Designing a minibinder against ATP synthase subunit delta

The target, ATP synthase subunit delta: MNKNNLIGNYTIALFNNAMVDNIQDKVFEEITSINSIITDNVDIREFLFSPIVNKNDKIKAINSLAKNTKINTIVYNFLLLLIKNFRMTILSDIISVFNKLLCESKNIKIVQVISANKLKPKEQEWIKSHIEKELNQKTEILFDIDSNIIGGIVIKYDSMLQDYSIKGSLDKITKVLKKVNINT

The starting binder, 69 residues long: SLEAIIRVLRRHSDIDEEDIEEVARLLRDEGYIDRDSEEELIAEFRRYRRLRRIILDDDFFDRFLRRFN

In silico complex, binder last:
């Protein structure tokens, strides 16, 4: 089975179960928190992801984690399903797709903003406000850093790319100069 | 590959951790793994036993999660 289809199938099943009780937001918050706990500690991550660790011991770890975080039964049962099928390693990918479904259900556009340097909170707010006015839509913005763009920002959503970076401007100028040389 | 053998072992048999040295030797004797893979498998299970004592301690997650407060 294709990995993307596998991730999609698990995610749709979880999302549909959450929709029955209208707890999609709660489920997202809980699985994100659990994933953060797992990935922030190398021993927890190794124990839950490694094929060496038997299934019953993984279940015991999840039981203890669930007790201490008081997660919803839907999330608990989903984690057990992943353990049973040796799929714990795709949890981060499932969360990403779940967020896409959640945002779509709320008419929220997911937008990636790439900057050369860390943006200050006021800069992030200005960018969000500008993008929301342009799209006439609420957004969830994923801010990433890539020093290779030199300066400015790159905005990506829905397979579209708006390149306001210095690197992008230099690339455009280079292409124009190449076209002029070809014509001469 | 060693990972594929481990996954088969976990899916088709409930092998006790105390028996892993015997299982690893049998796998080598049958030609499924070489000596280096046998040693690696034994080392991985010993690491697992150490983690098991840490992670499955009754108070581990209580202590761990308190540090995030």
């Amino acid at each position: 089975m294709n990995k993307n289809n596998l991730i999609g199938n698990y995610t749709i099943a979880l999302f549909n179960n959450a929709m029955v009780d209208n707890i999609q937001d709660k489920v997202f918050e809980e699985i994100t928190s659990i994933n953060s706990i797992i990935t922030d500690n190398v021993d927890i991550r190794e124990f839950l992801f490694s094929p060496i660790v038997n299934k019953n011991d993984k279940i015991k770890a999840i039981n203890s984690l669930a007790k201490n975080t008081k997660i919803n039964t839907i999330v608990y049962n989903f984690l057990l399903l992943l353990i049973k099928n040796f799929r714990m390693t795709i949890l981060s990918d499932i969360i990403s797709v779940f967020n896409k479904l959640l945002c779509e259900s709320k008419n929220i556009k997911i937008v990636q903003v790439i900057s050369a340097n860390k943006l200050k909170p006021k800069e992030q707010e200005w960018i969000k406000s500008h993008i929301e006015k342009e799209l006439n839509q609420k957004t969830e913005i994923l801010f990433d850093i890539d020093s290779n763009i030199i300066g400015g920002i790159v905005i990506k959503y829905d397979s579209m790319l708006q390149d306001y970076s210095i690197k992008g401007s230099l690339d455009k100028i280079t292409k124009v100069l190449k076209k002029v040389n070809i014509n001469t | 590959s060693l990972e594929a053998i481990i996954r088969v072992l976990r899916r088709h048999s409930d092998i006790d951790e105390e028996d892993i040295e015997e299982v690893a030797r049998l796998l080598r004797d049958e030609g499924y793994i070489d000596r280096d893979s046998e040693e690696e498998l034994i080392a991985e299970f010993r690491r697992y036993r150490r983690l098991r004592r840490i992670i499955l301690d009754d108070d581990f997650f209580d202590r761990f999660l308190r540090r995030f407060n």

The site is a mostly hydrophobic surface formed by target I37, I44, F47, A61 and L65, bordered by the acidic target residues D43 and D57. Binder helices 3 and 4 lie across it, and helices 1 and 3 meet a target loop containing P51 and I52. All structures and binding outcomes here are computed predictions, not laboratory measurements. Below, residues belong to the binder unless marked as the target's.

1. Problem: In helix 3, L41 grazes target I52, and R52 forms a salt bridge with target D57. If you try L41M and R52I, what do you anticipate? Solution: A steep decline in predicted binding, so the starting design remains the current lead. The variant cannot be placed reliably on the target. Isoleucine cannot pair with an acid, which is a likely cause, though L41M may share the blame.

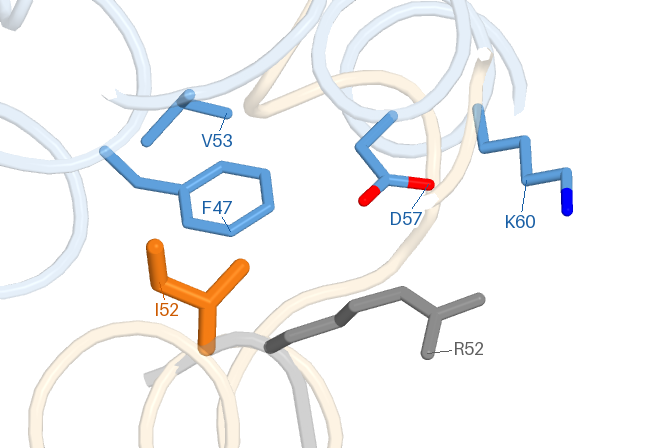
R52I overlaid on the earlier pose near target F47, V53, D57 and K60, with the old side chain gray, the new one orange and target residues blue. Only one of the repeated predictions is pictured each time, with dashes for its possible hydrogen bonds; some don't hold up in repeat predictions, and the text doesn't count them.

2. Problem: L51 in helix 3 rests against target D43 and F47. Does the binder attach better after L51H? Solution: No, it is predicted to attach far less well, and the mutation is dropped. No convincing binding arrangement emerges. A rigid, polar imidazole probably fits poorly beside the ring of target F47.

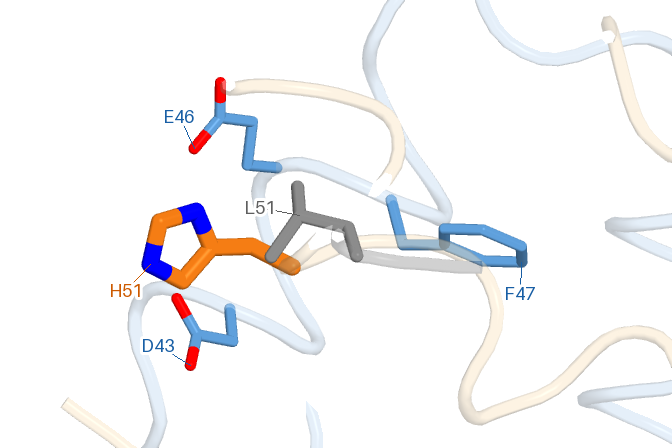
L51H overlaid on the earlier pose, beside target D43, E46 and F47.

3. Problem: R52 pairs with target D57, while F61 in helix 4 nestles among target I44, A61, S64, L65 and N68. True or false: R52S with F61G would outperform the current lead? Solution: False, it is expected to do much worse and is discarded. Its position on the target is uncertain. Glycine presumably leaves the aromatic ring's space empty and loosens the helix, while serine gives up the charge pair. Their effects cannot be separated.

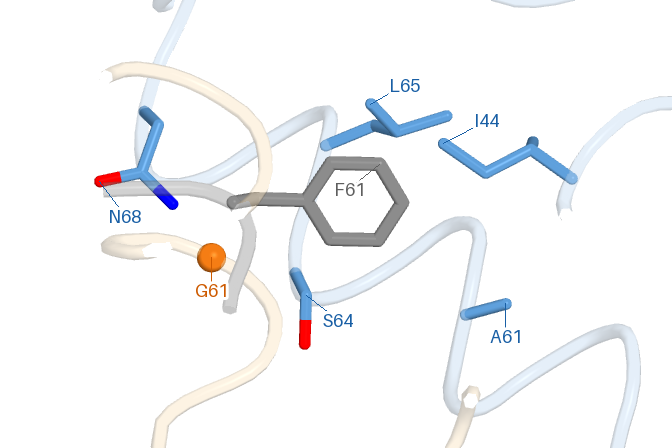
F61G with target I44, A61, S64, L65 and N68.

4. Problem: E3 in helix 1 brushes target P51, and F64 in helix 4 lies against target I37, N41 and I44. Do E3L and F64E make a weaker binder? Solution: Not weaker, just about equivalent in the prediction, so the current lead stands. L3 makes no lasting contact, and E64 hydrogen-bonds to target N41. New packing also appears, of R10 on target I52, L65 on target T69 and F68 on target I37. These gains may offset the lost ring.

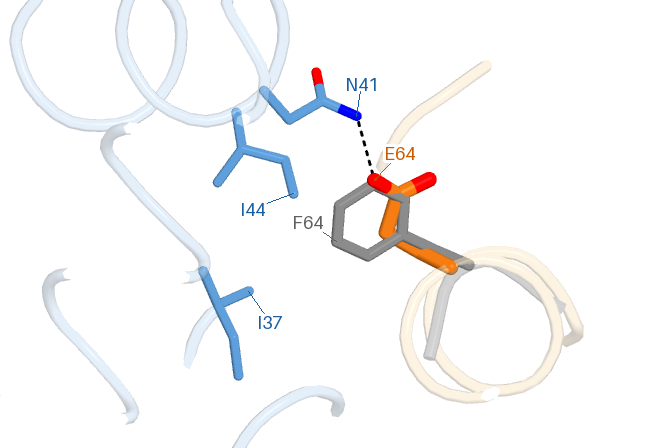
F64E with target I37, N41 and I44.

5. Problem: In helix 3, A43 has no stable target contact, and R52 pairs with target D57. How do A43R and R52K affect the binder? Solution: The variant probably matches the current lead in modelled binding and is not adopted. R43 stays off the target, while K52 preserves the packing and salt bridge. This suggests that either long, positive side chain serves here.

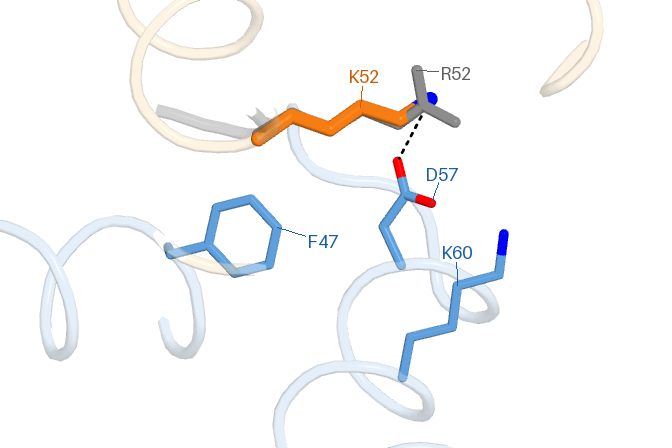
R52K with target F47, D57 and K60.

6. Problem: E17 in helix 2 sits near the like charge of target D57, and L51 touches target D43 and F47. What would you expect from E17K with L51A? Solution: A large drop in predicted binding, and neither mutation is kept. The variant has no dependable placement. Reversing the charge should ease repulsion, so suspicion falls on alanine being too small to cover target F47, although neither mutation is tested alone.

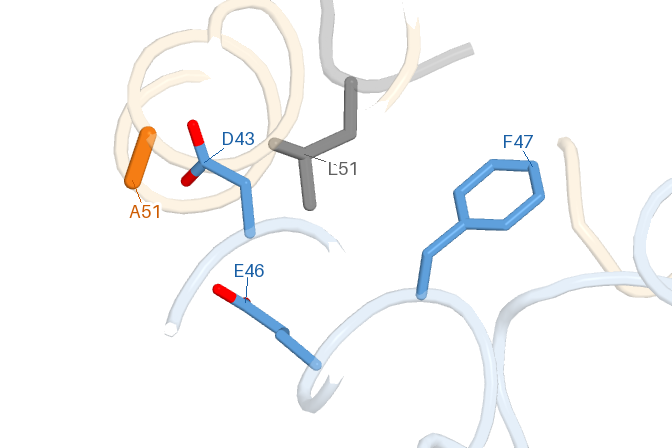
L51A overlaid on the earlier pose, beside target D43, E46 and F47.

7. Problem: V23 in helix 2 makes no consistent contact with the target. Can you say whether V23T helps the binder attach? Solution: Yes, it is predicted to attach better and becomes the current lead. T23 has no consistent contact either, but R10 gains a hydrogen bond to the backbone of target P51. The effect may be indirect, as the threonine's own contacts do not explain it.

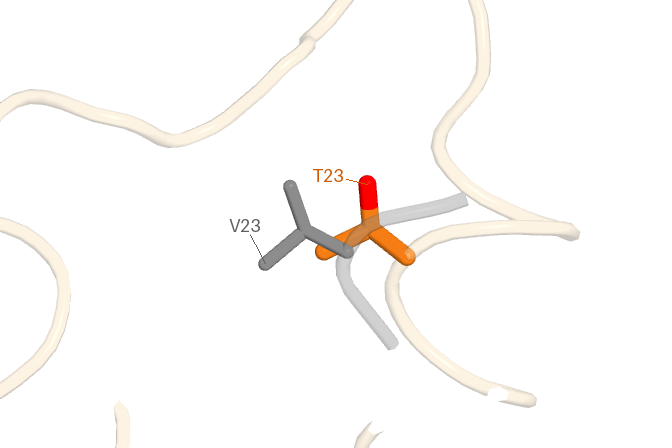
V23T, with no target residue near enough to draw.

8. Problem: R35 lies in a loop with no regular target contact, and F64 meets target I37, N41 and I44. True or false: R35I with F64Y would beat the current lead? Solution: True, computed binding improves, and both mutations carry forward. I35 stays off the target. Y64 retains the ring's packing and adds a hydrogen bond to the backbone of target I37, a plausible but unisolated source of the gain. The binder also shifts. I6 leaves target P51 and I52, and R10 loses its bond to target P51. Meanwhile I15 reaches target I52, D19 meets target K55, and the D14 backbone bonds to target N54.

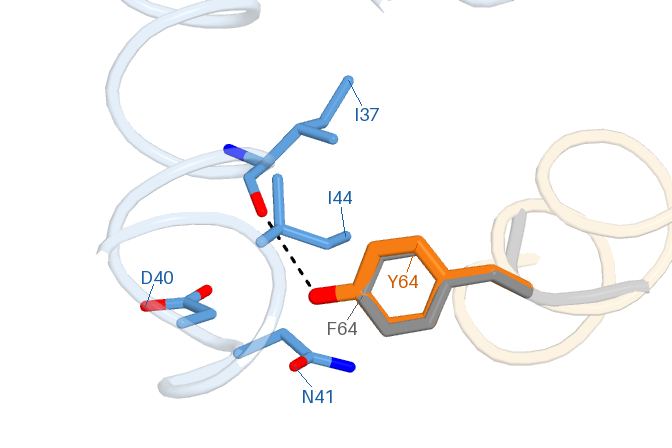
F64Y with target I37, D40, N41 and I44.

9. Problem: R52 now touches target F47 as well as pairing with target D57, and D62 in helix 4 skims target N68. Do R52K and D62E weaken binding? Solution: No, predicted binding is about the same, and the current lead is unchanged. Both new residues keep their predecessors' contacts, so lysine again seems an adequate substitute. Elsewhere, Y32 meets target T89, and D14 approaches the like charge of target D57.

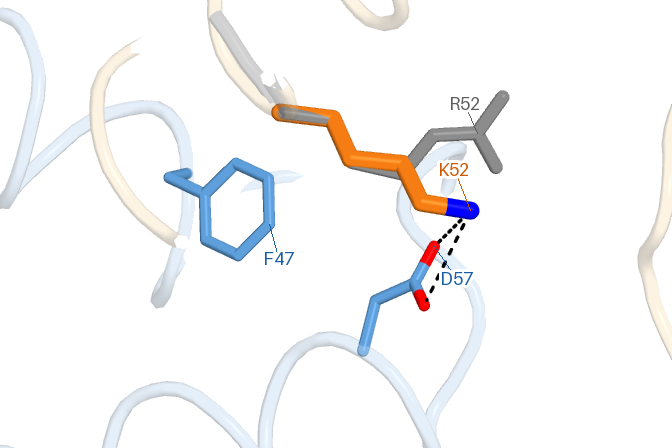
R52K with target F47 and D57.

10. Problem: E30 in helix 2 has no lasting target contact, and F68 in helix 4 only grazes target D40. How does E30R with F68R compare with the current lead? Solution: It probably outperforms it in modelled binding, and it takes over. R30 remains unengaged, but R68 forms a salt bridge with target D40, hydrogen-bonds to target S36 and lies against target I37. Arginine's long stem and charged tip seem suited to this polar rim, though R30 could contribute indirectly.

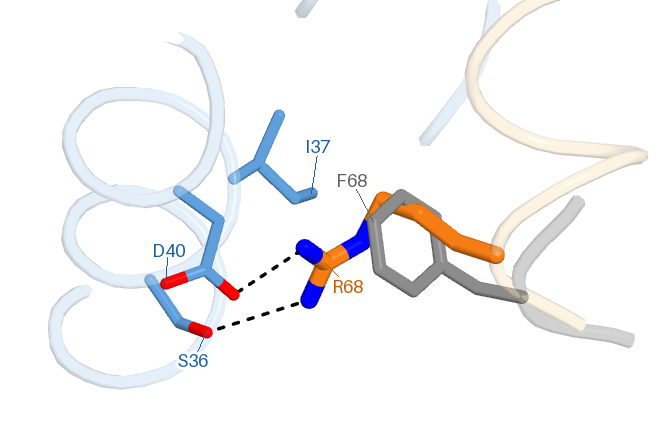
F68R with target S36, I37 and D40.

11. Problem: E22 in helix 2 leans on target F86, and F45 in helix 3 on target I52. What do you anticipate from E22R with F45Y? Solution: A decline in predicted binding, so the pair is set aside. Both contacts persist, and Y45 even hydrogen-bonds to the backbone of target I52. However, I15 loses target I52, D19 loses target K55, and D14 settles against target N54, near the like charge of target D57. These changes may cost more than the new bond returns.

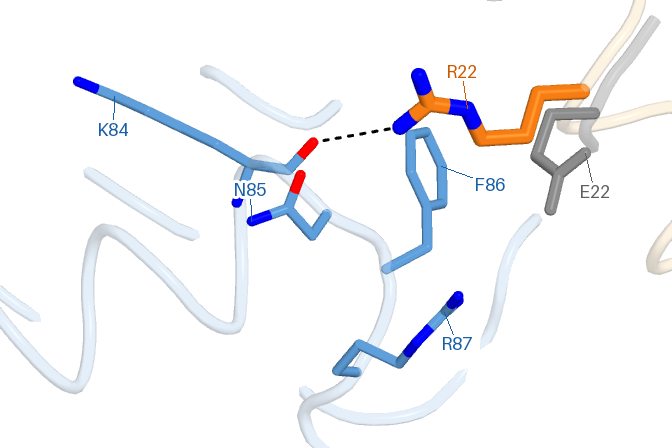
E22R with target K84, N85, F86 and R87.

12. Problem: In helix 3, R47 lightly touches target D43 and E46, and I55 sits on target F47. Does the binder attach better with R47L and I55R? Solution: No, it is expected to attach much less well, and the current lead stays. L47 just brushes target E46, and R55 finds no stable partner. The binder shifts, bonding R30 to the backbone of target P51 and pairing R50 with target D43, but losing the D14, I15 and D19 contacts gained in step 8. Putting a charge against target F47 is a likely cause.

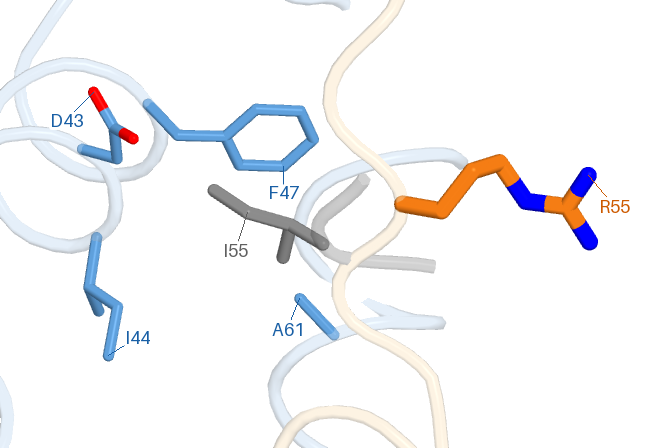
I55R with target D43, I44, F47 and A61.

13. Problem: L51 now packs only against target D43. True or false: L51T would outperform the current lead? Solution: False, the prediction is roughly a tie, and leucine stays. T51 keeps the same contact. Branched threonine may fit where histidine and alanine do not, or the position may be more forgiving now that it no longer rests on target F47.

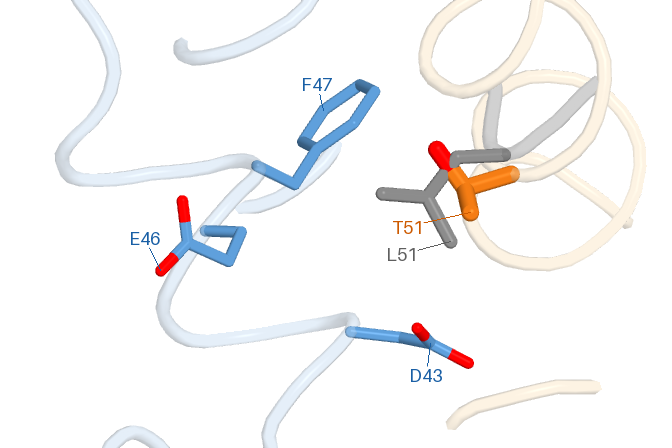
L51T with target D43, E46 and F47.

14. Problem: In helix 4, F60 covers target I44, while Y64 contacts target I37, N41 and I44 and supplies its backbone-directed hydrogen bond. Do F60G and Y64M make a weaker binder? Solution: Yes, a far weaker one by prediction, and it is discarded. G60 loses contact, and M64 touches target N41 and D43 without the hydrogen bond. L65 and R68 come off target I37, and R68 loses its bond to target S36. Since step 4 tolerates losing the ring at position 64, the glycine may be the larger problem.

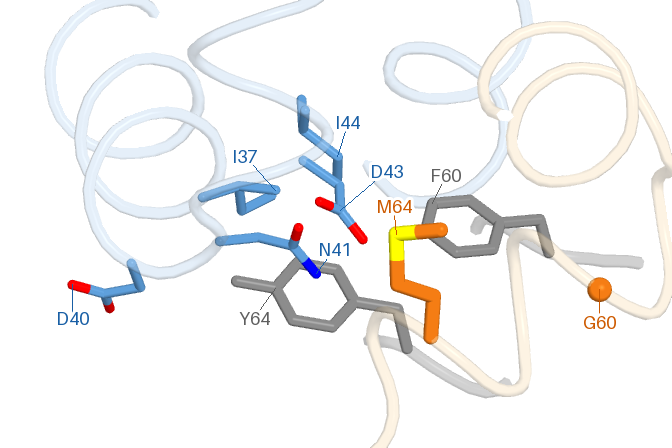
Y64M and F60G with target I37, D40, N41, D43 and I44.

15. Problem: R67 in helix 4 makes no sustained target contact. How does R67S affect the binder? Solution: It probably matches the current lead in computed binding and is not carried forward. S67 does not engage the target either, which likely explains the indifference.

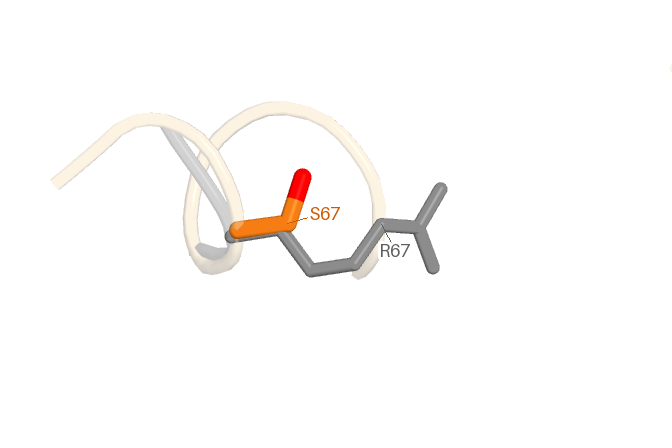
R67S, with no target residue near enough to draw.

16. Problem: L56 in helix 3 tucks among target F47, D57, K60 and A61, and F60 rests on target I44. What would you expect from L56R with F60S? Solution: A sharp fall in predicted binding, so neither is kept. No trustworthy placement emerges. Arginine would probably crowd the leucine's niche and bring a like charge near target K60, while serine would uncover target I44. Either could be responsible.

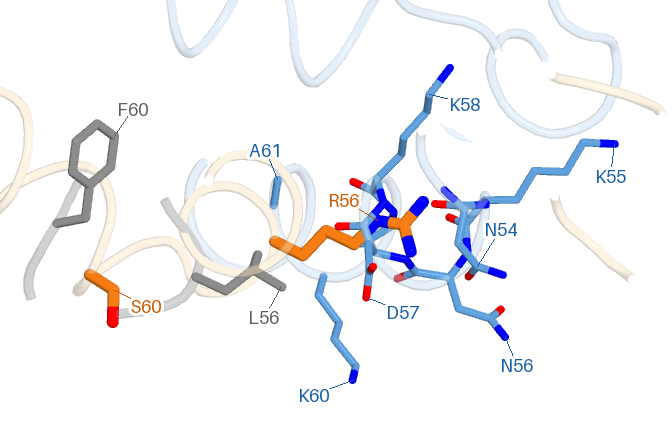
L56R and F60S overlaid on the earlier pose, beside target residues N54 through A61.

The best design comes from step 10. It carries V23T, E30R, R35I, F64Y and F68R, has a confidently modelled interface, and is predicted to bind far better than the start.

Its sequence: SLEAIIRVLRRHSDIDEEDIEETARLLRDRGYIDIDSEEELIAEFRRYRRLRRIILDDDFFDRYLRRRN

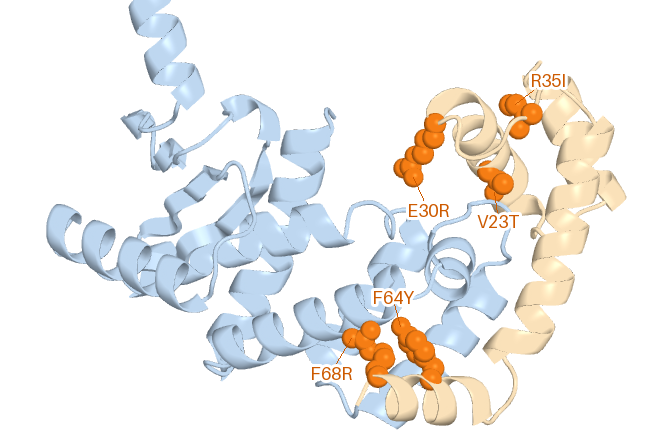
The whole final complex, with the target pale blue, the binder pale orange and side chains that differ from the start as orange spheres.

What does this target want from a binder? The predictions favor a hydrophobic face on helices 3 and 4, with Y48, I55 and L56 around target F47, the rings of F60 and F61 on target I44, and L65 on target I37. At the edges they favor matched polar partners: arginine or lysine at position 52 and the Y48 hydroxyl for target D57, tyrosine at 64 for the backbone of target I37, and arginine at 68 for target S36 and D40. Leucine or threonine serves at 51 in the final pose, where I15, T23, L26, L27 and F45 cover the target's P51 and I52 loop.

The predictions disfavor histidine at 51. On the less direct evidence of paired mutations, they also disfavor alanine there, losing the positive charge at 52, placing arginine at 55 or 56, and stripping the rings from 60 or 61. An extra hydrogen bond appears to be a poor trade when neighbouring contacts are lost with it.